# Side-chain recognition between a minibinder and phosphoglucosamine mutase

The target is phosphoglucosamine mutase from Gammaproteobacteria.

Target sequence: MSNRKYFGTDGIRGRVGDAPITPEFVLKLGWAAGKVLARHGSRKIIIGKDTRISGYMLESALEAGLAAAGLSASFTGPMPTPAIAYLTRAFRAEAGIVISASHNPFYDNGIKFFSIEGTKLPDDVEEAIEAEMEKELTCVDSAELGKASRIVDAAGALH

Starting minibinder: PDKELEKLIKELFKELEIEEDIRKELVKEFRKIAKKIPNPTEVLIKILKVMLLKVKNPEEREIIINMIKILKIILRKQEEENQ

Predicted structure:
Amino acid sequence: MSNRKYFGTDGIRGRVGDAPITPEFVLKLGWAAGKVLARHGSRKIIIGKDTRISGYMLESALEAGLAAAGLSASFTGPMPTPAIAYLTRAFRAEAGIVISASHNPFYDNGIKFFSIEGTKLPDDVEEAIEAEMEKELTCVDSAELGKASRIVDAAGALH
Amino acid sequence: PDKELEKLIKELFKELEIEEDIRKELVKEFRKIAKKIPNPTEVLIKILKVMLLKVKNPEEREIIINMIKILKIILRKQEEENQ
Repeated sequence: MSNRKYFGTDGIRGRVGDAPITPEFVLKLGWAAGKVLARHGSRKIIIGKDTRISGYMLESALEAGLAAAGLSASFTGPMPTPAIAYLTRAFRAEAGIVISASHNPFYDNGIKFFSIEGTKLPDDVEEAIEAEMEKELTCVDSAELGKASRIVDAAGALH
Repeated sequence: PDKELEKLIKELFKELEIEEDIRKELVKEFRKIAKKIPNPTEVLIKILKVMLLKVKNPEEREIIINMIKILKIILRKQEEENQ
């Protein structure tokens, strides 16, 4: 029996503004993912989005959550889902995240995660993220805040 | 190696909603480029440049241009590691 509340085959998708695709939820998701992924290593993550206007809002929420959890990330800007999967593997990033609903109507969006292999996250990692989402959000000390960078600006940003 | 890259390119066609006649042309160009160039990052850059010549939608063009910029960074890092 599946224990996933939010993660489906195509990540977490829905109508923007309705649960679960809200800025509050995505901030919490970024925080929970950051807590879980930081446990697994020192590698950074890579994040892209499509060109939907809601992507800017959701990206900002995701960034704030990741920073609060202490996980650093590199942002590519507009990038198709298959390209994020490839870049995650090519850069050896701990994980990749894409803010996209691919062919869904324009009023939808979604969050999809990729493993370092460029494939779906392991089930236990997804389960750990959902378990972390049930906890109260806490922010790391300011000296430990996750750092956001634009991948074009720094070749070493993913290390 | 060409199988994973060809799969990526076909998924990109679908994601970017590339027209079928253009997809057929791009597959032909991909095969020509892949025969000559062993580095998959370099192949991907070249096929994206060909796509940019045929794609007119400004948002899609922005995406393709961004992909090329990032892949050039990867290519430079690969070349530095091989030096």

All structures and outcomes described here are computed, and none has been tested by experiment.

## The binder's fourth helix

The first variant mutates the binder's glutamate 60 to lysine, at a position on the fourth helix with no lasting target contact. The predicted stability of the complex is essentially unchanged. Lysine finds no partner either, which probably explains why reversing the charge matters so little. The starting sequence remains the working design.

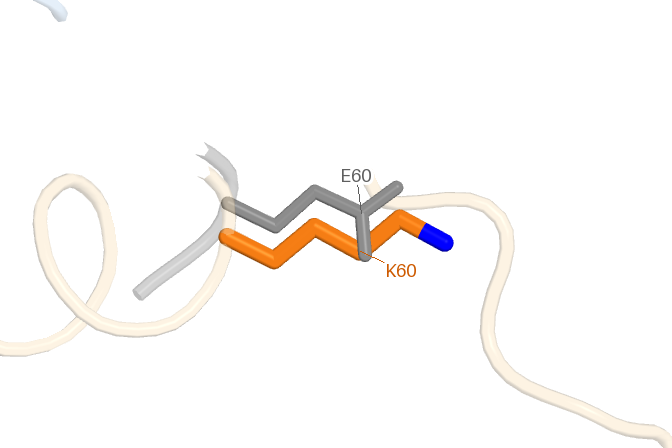
Glutamate 60 to lysine, with no target residue near enough to draw; close-ups show the old side chain in gray, the new in orange and target residues in blue. Each close-up shows one of several predicted models, with close polar atoms joined by dashes; the discussion ignores those that don't recur across predictions.

Further along the helix, isoleucine 73, which rests against the target's Ile151, becomes valine. This is predicted to neither stabilize nor destabilize the complex, and is not retained. Valine still reaches Ile151, suggesting that the extra carbon is dispensable. Elsewhere, the binder's Glu59 gains a hydrogen bond to the target's Thr51.

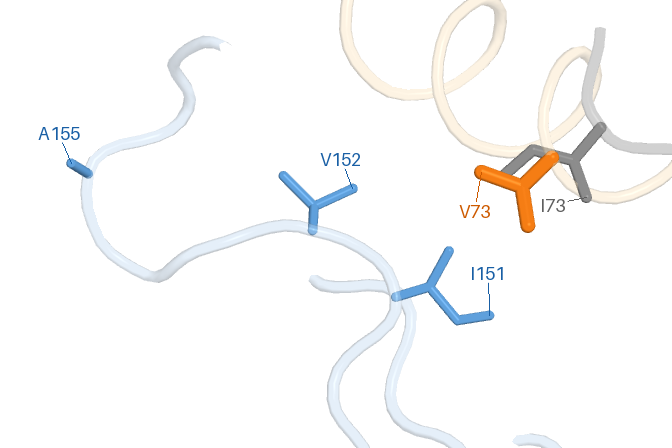
Isoleucine 73 to valine, beside the target's Ile151, Val152 and Ala155.

The next variant pairs isoleucine 74 to leucine with glutamate 79 to arginine. Ile74 lies against the target's Phe91, while Glu79 has no regular partner. The pair is predicted to stabilize the complex greatly, and both mutations enter the working design.

Leu74 covers the target's Ala90 as well as Phe91, whereas Arg79 forms no lasting contact. The binder's Leu71 now meets the target's Tyr86, and the bond from Glu59 to Thr51 appears again. Leucine branches farther from the backbone than isoleucine and suits helices better, so it may fit this nonpolar patch more comfortably, although neither mutation is tested alone.

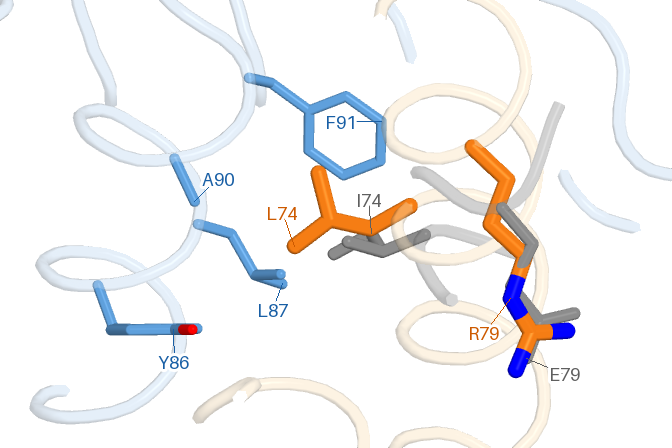
Isoleucine 74 to leucine and glutamate 79 to arginine, with the target's Tyr86, Leu87, Ala90 and Phe91.

## Around the target's Pro80, Tyr86 and Leu87

Leucine 12 to phenylalanine and glutamate 15 to isoleucine alter two first-helix residues that touch the target's Pro80 and Pro82. With them comes leucine 71 to isoleucine, against the target's Tyr86. Together they are predicted to destabilize the complex, and are discarded.

Ile15 keeps both prolines, Phe12 trades Pro82 for Ala83, and Ile71 only grazes Tyr86 and Leu87. Despite some new packing elsewhere, hydrogen bonds disappear between the binder's Thr41 and the target's Tyr86, and between the binder's Asn66 and the target backbone at Thr76 and Pro78. The altered shapes may shift how the helices sit, but no single mutation can be blamed.

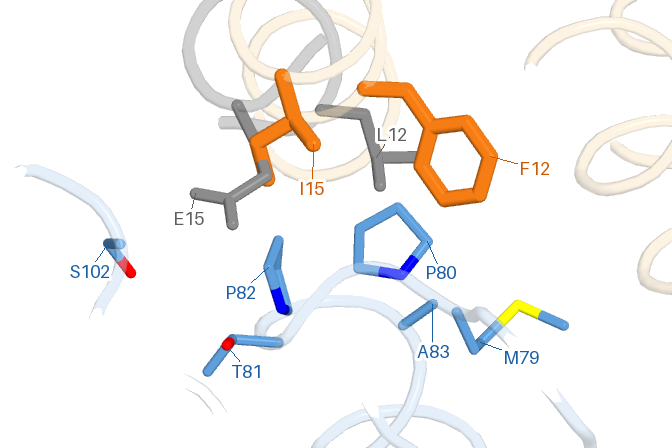
Glutamate 15 to isoleucine and leucine 12 to phenylalanine, near the target's Pro80, Pro82 and Ala83.

The binder's Ile70 sits among the target's Thr76, Leu87, Phe91 and Ile151. Shortening isoleucine 70 to valine is predicted to stabilize the complex, and the mutation is carried forward. Val70 keeps Leu87 and Ile151, gives up Thr76 and Phe91, and reaches Met79. A smaller nonpolar side chain plausibly lets the helix settle into a crowded site.

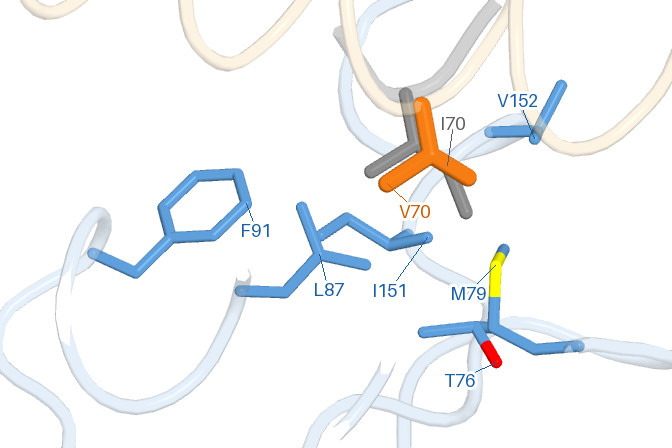
Isoleucine 70 to valine, among the target's Thr76, Met79, Leu87, Phe91 and Ile151.

## The second helix and the margin near the target's Ala155

On the binder's second helix, lysine 36, which has no persistent target contact, changes to serine. Predicted stability holds level, and the working design keeps lysine. Serine also stays clear of the target, so the position probably contributes little to recognition.

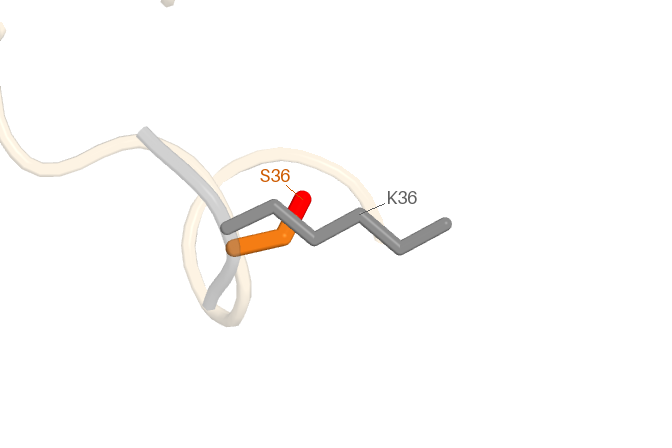
Lysine 36 to serine, with no target residue close enough to show.

Isoleucine 73 to valine returns, now that Ile73 leans on the target's Ala155. The complex is predicted to be about as stable as before, so isoleucine stays. Val73 turns to the target's Phe91, as does the binder's Val70, apparently exchanging one nonpolar contact for others of similar worth.

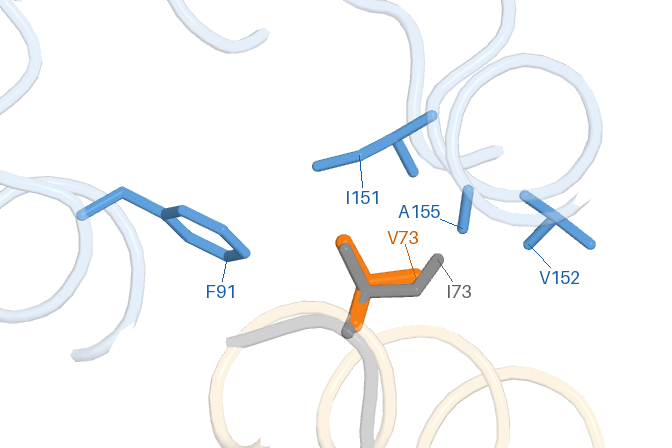
Isoleucine 73 to valine, near the target's Phe91, Ile151 and Ala155.

## From the target's Thr76 loop to Phe91

Asparagine 66 to histidine, methionine 67 to alanine and glutamate 81 to serine come together. Asn66 hydrogen-bonds to the target backbone at Thr76 and Pro78, Met67 covers the target's Met79 and Pro80, and Glu81 has no stable partner. A destabilized complex is predicted, and the working design stands.

His66 keeps the bond to Thr76 but merely lies against Pro78, along with Gly77 and Val152. Ala67 touches only Met79, and Ser81 remains free. The binder's Glu59 also releases the target's Thr51. Lost hydrogen bonding and thinner coverage of the loop may outweigh the contacts gained.

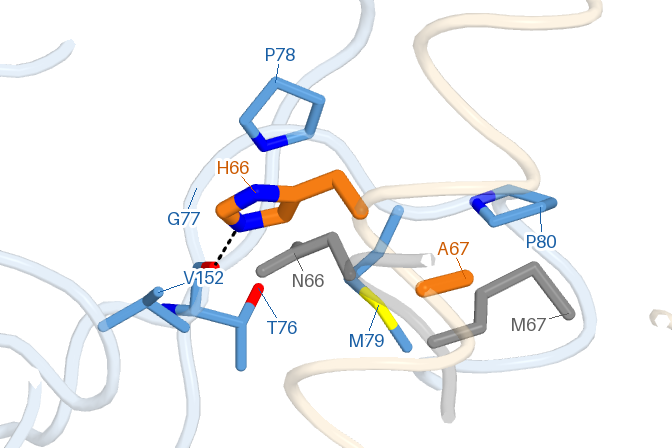
Asparagine 66 to histidine and methionine 67 to alanine, along the target's Thr76 to Pro80.

Leucine 16, which brushes the target's Pro80, becomes phenylalanine, while leucine 74, against the target's Ala90 and Phe91, becomes valine. This variant is predicted to destabilize the complex and is set aside. Phe16 gets no better hold, and Val74 loses Ala90. The binder's Leu12 and Glu17 also let go of the target's Pro82 and His103, respectively. Valine may be too short here, though the new ring could share responsibility.

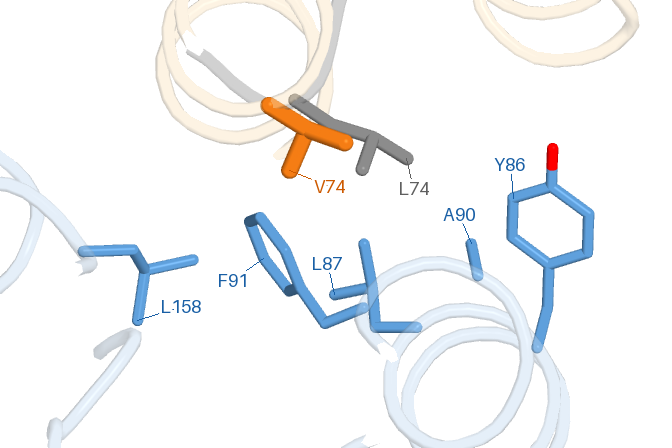
Leucine 74 to valine, facing the target's Leu87, Ala90 and Phe91.

Isoleucine 63 to tryptophan is combined with lysine 77 to leucine. Ile63 touches the target's Thr51 and Pro80, and Lys77 lies along the target's Phe91. The prediction is a less stable complex, so neither is kept. Trp63 adds Asp50 and Pro78, and Leu77 retains Phe91. The contacts do not explain the decline, although a bulky ring beside a charged aspartate could be costly.

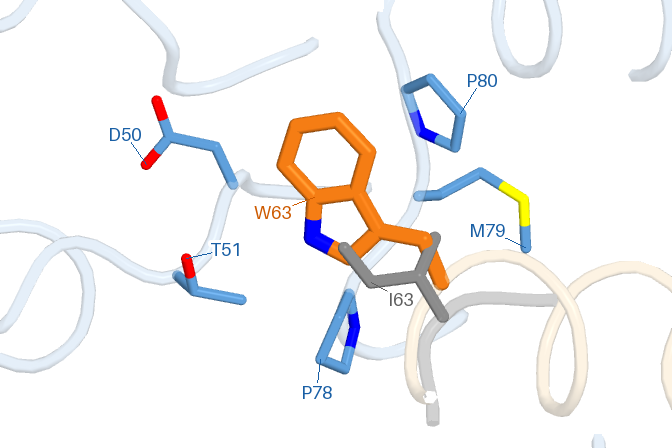
Isoleucine 63 to tryptophan, beside the target's Asp50, Thr51, Pro78 and Pro80.

## The first helix and the target's Pro82 and His103

Glutamate 11, in contact with the target's Pro82, changes to isoleucine, and lysine 72, with no regular contact, to alanine. These mutations are predicted to destabilize the complex and go no further. Ile11 still meets Pro82 and Ala72 gains nothing. However, the binder's Glu15 leaves the target's Pro80, and Glu17 loses its hydrogen bond to the target's His103, hinting at a disturbed first helix.

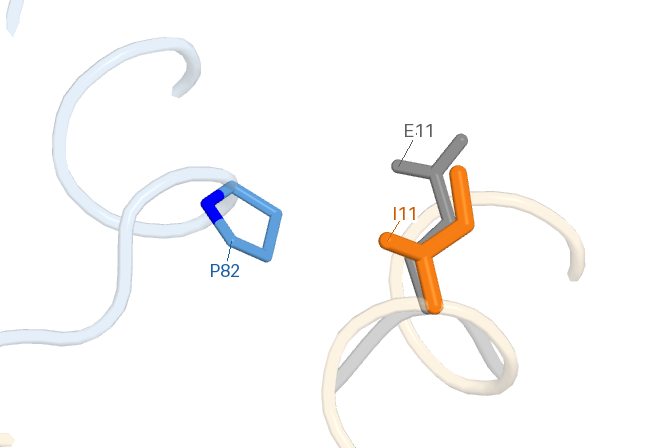
Glutamate 11 to isoleucine, next to the target's Pro82.

Another variant joins leucine 8 to proline, lysine 14 to leucine and leucine 74 to methionine. On the target, Leu8 touches Pro82 and Tyr86, Lys14 skims His103, and Leu74 covers Ala90 and Phe91. Little net change in stability is predicted, and none is adopted.

Pro8 hardly reaches Pro82, and Leu14 remains marginal. Flexible Met74 leaves Ala90 but extends to the target's Ile46, Leu87 and Ile151 while holding Phe91, and the binder's Leu5 picks up Tyr86. These gains may offset the helix disruption expected from proline.

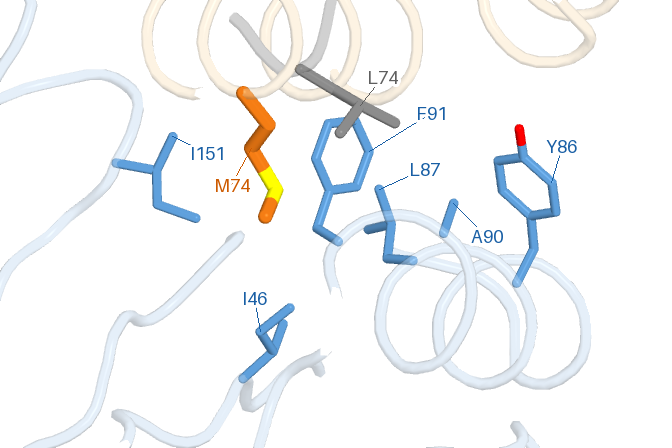
Leucine 74 to methionine, among the target's Ile46, Leu87, Phe91 and Ile151.

In the loop after the first helix, glutamate 17 lies against the target's His103 and hydrogen-bonds to it. Mutation to aspartate leaves predicted stability much the same, and glutamate is retained. The shorter Asp17 makes only glancing contact, which suggests that this bond is worth little by itself.

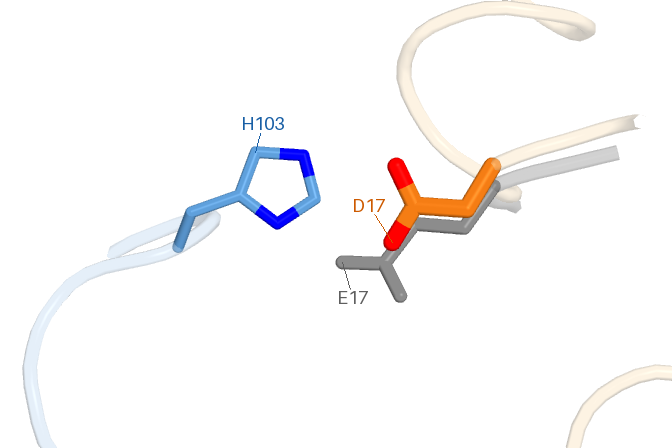
Glutamate 17 to aspartate, beside the target's His103.

## From the target's Thr51 to Tyr86 and Phe91

Isoleucine 63 to phenylalanine accompanies leucine 74 to valine. The original residues touch the target's Thr51 and Pro80, and Ala90 and Phe91, respectively. The combination is predicted to destabilize the complex and is dropped. Phe63 spreads onto Asp50, Pro78 and Met79, but Val74 again loses Ala90, and the binder's Lys77 leaves Phe91. Both an aromatic residue at 63 and valine at 74 recur in destabilizing variants, so either could be responsible.

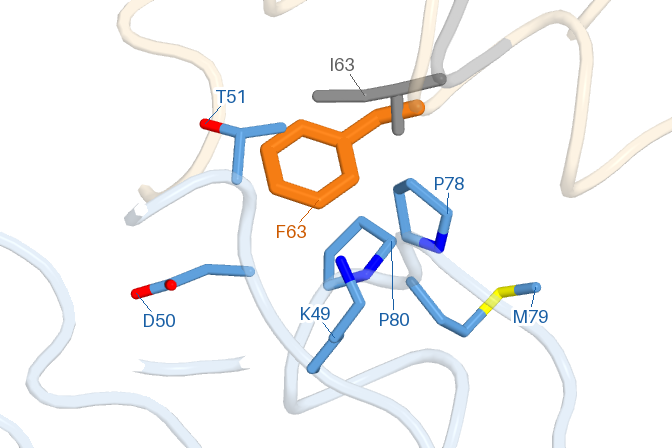
Isoleucine 63 to phenylalanine, near the target's Asp50, Thr51, Pro78, Met79 and Pro80.

Proline 40 to asparagine and leucine 44 to isoleucine change third-helix residues that respectively graze and rest on the target's Tyr86. They come with lysine 69 to isoleucine, against the target's Val152. Predicted stability scarcely moves, and the working design is unchanged. Each replacement reproduces its predecessor's contact, suggesting that these positions tolerate some variety.

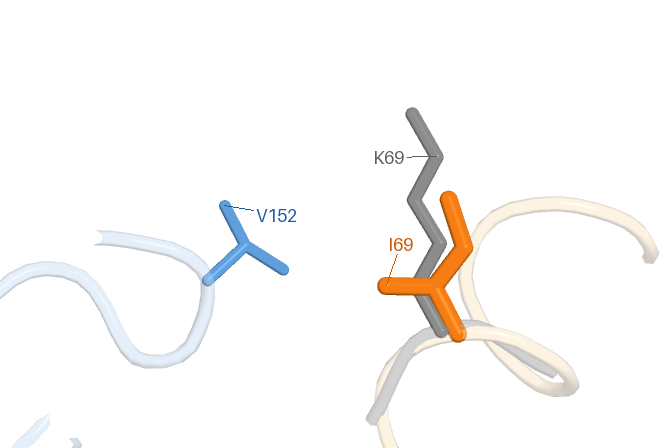
Lysine 69 to isoleucine, beside the target's Val152.

Proline 1 to serine, leucine 71 to phenylalanine and isoleucine 73 to valine form the next variant. Pro1 has no lasting contact, Leu71 touches the target's Tyr86, and Ile73 the target's Ala155. The set is predicted to stabilize the complex, and all three join the working design.

Phe71 spans Tyr86 and Leu87, Val73 moves to Phe91, and Ser1 stays unengaged. Since valine 73 alone makes little difference, the broad ring at 71 is the likeliest contributor, though it is never isolated.

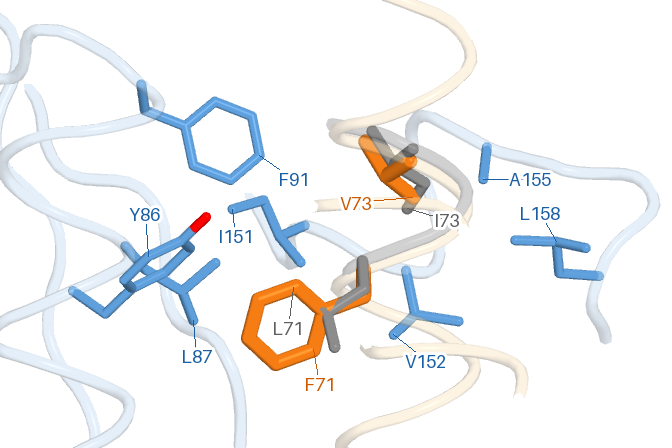
Isoleucine 73 to valine and leucine 71 to phenylalanine, with the target's Tyr86, Leu87, Phe91 and Ala155.

Leucine 44 to valine, valine 73 to leucine and leucine 74 to tyrosine alter residues that touch, in turn, the target's Tyr86, Phe91, and both Ala90 and Phe91. The complex is predicted to be destabilized, and the mutations are left behind.

Val44 loses contact and Leu73 shifts to Ile151. Tyr74 reaches the same residues as the tolerated methionine, while the binder's Val70 and Lys77 lose Leu87 and Phe91, respectively. A rigid ring may displace neighbours that a flexible chain accommodates, or the shortened residue 44 may be the cause.

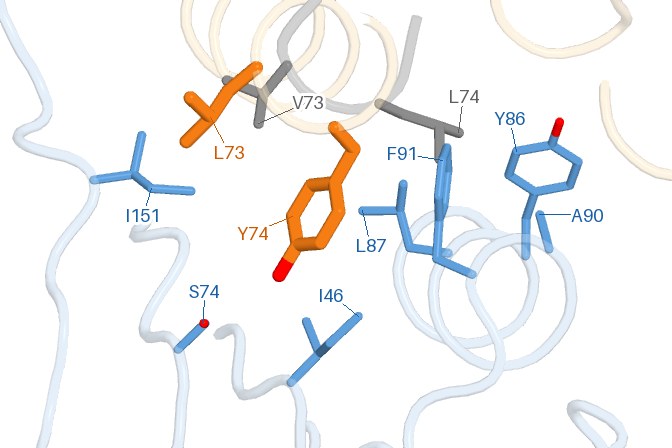
Leucine 74 to tyrosine and valine 73 to leucine, near the target's Ile46, Leu87, Phe91 and Ile151.

## The interface as a whole

The best design carries Ser1, Val70, Phe71, Val73, Leu74 and Arg79. It is predicted to form a far more stable complex than the starting sequence, with a confidently modelled interface.

Final sequence: SDKELEKLIKELFKELEIEEDIRKELVKEFRKIAKKIPNPTEVLIKILKVMLLKVKNPEEREIIINMIKVFKVLLRKQREENQ

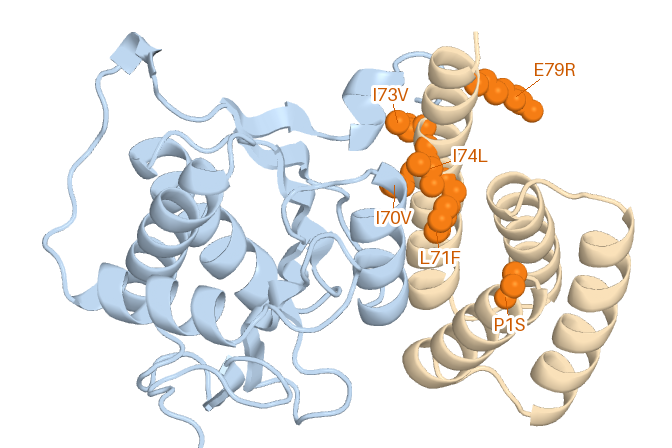
The final complex, with the target pale blue, the binder pale orange and side chains that differ from the start as orange spheres.

The predictions favor a fourth helix whose nonpolar side chains are closely sized to the target: a small valine at 70 against Met79, Leu87 and Ile151, phenylalanine at 71 across Tyr86 and Leu87, and leucine at 74 over Ala90 and Phe91. Only the valine's benefit is shown in isolation. Position 73 accepts valine or isoleucine.

Along the target's loops, they favor keeping the binder's Asn66 for backbone hydrogen bonds, with Ile63 and Met67 covering Pro80. The binder's Leu12, Glu11 and Glu15 line Pro82, and Leu44 supports Tyr86, while the bond from Glu17 to His103 appears optional.

The predictions disfavor variants with aromatic residues at 12, 16 or 63, isoleucine at 11, 15 or 71, histidine at 66 with alanine at 67, or valine or tyrosine at 74, although each occurs only alongside other mutations. On this target, the modelled fit of a side chain seems to matter more than how many residues it reaches.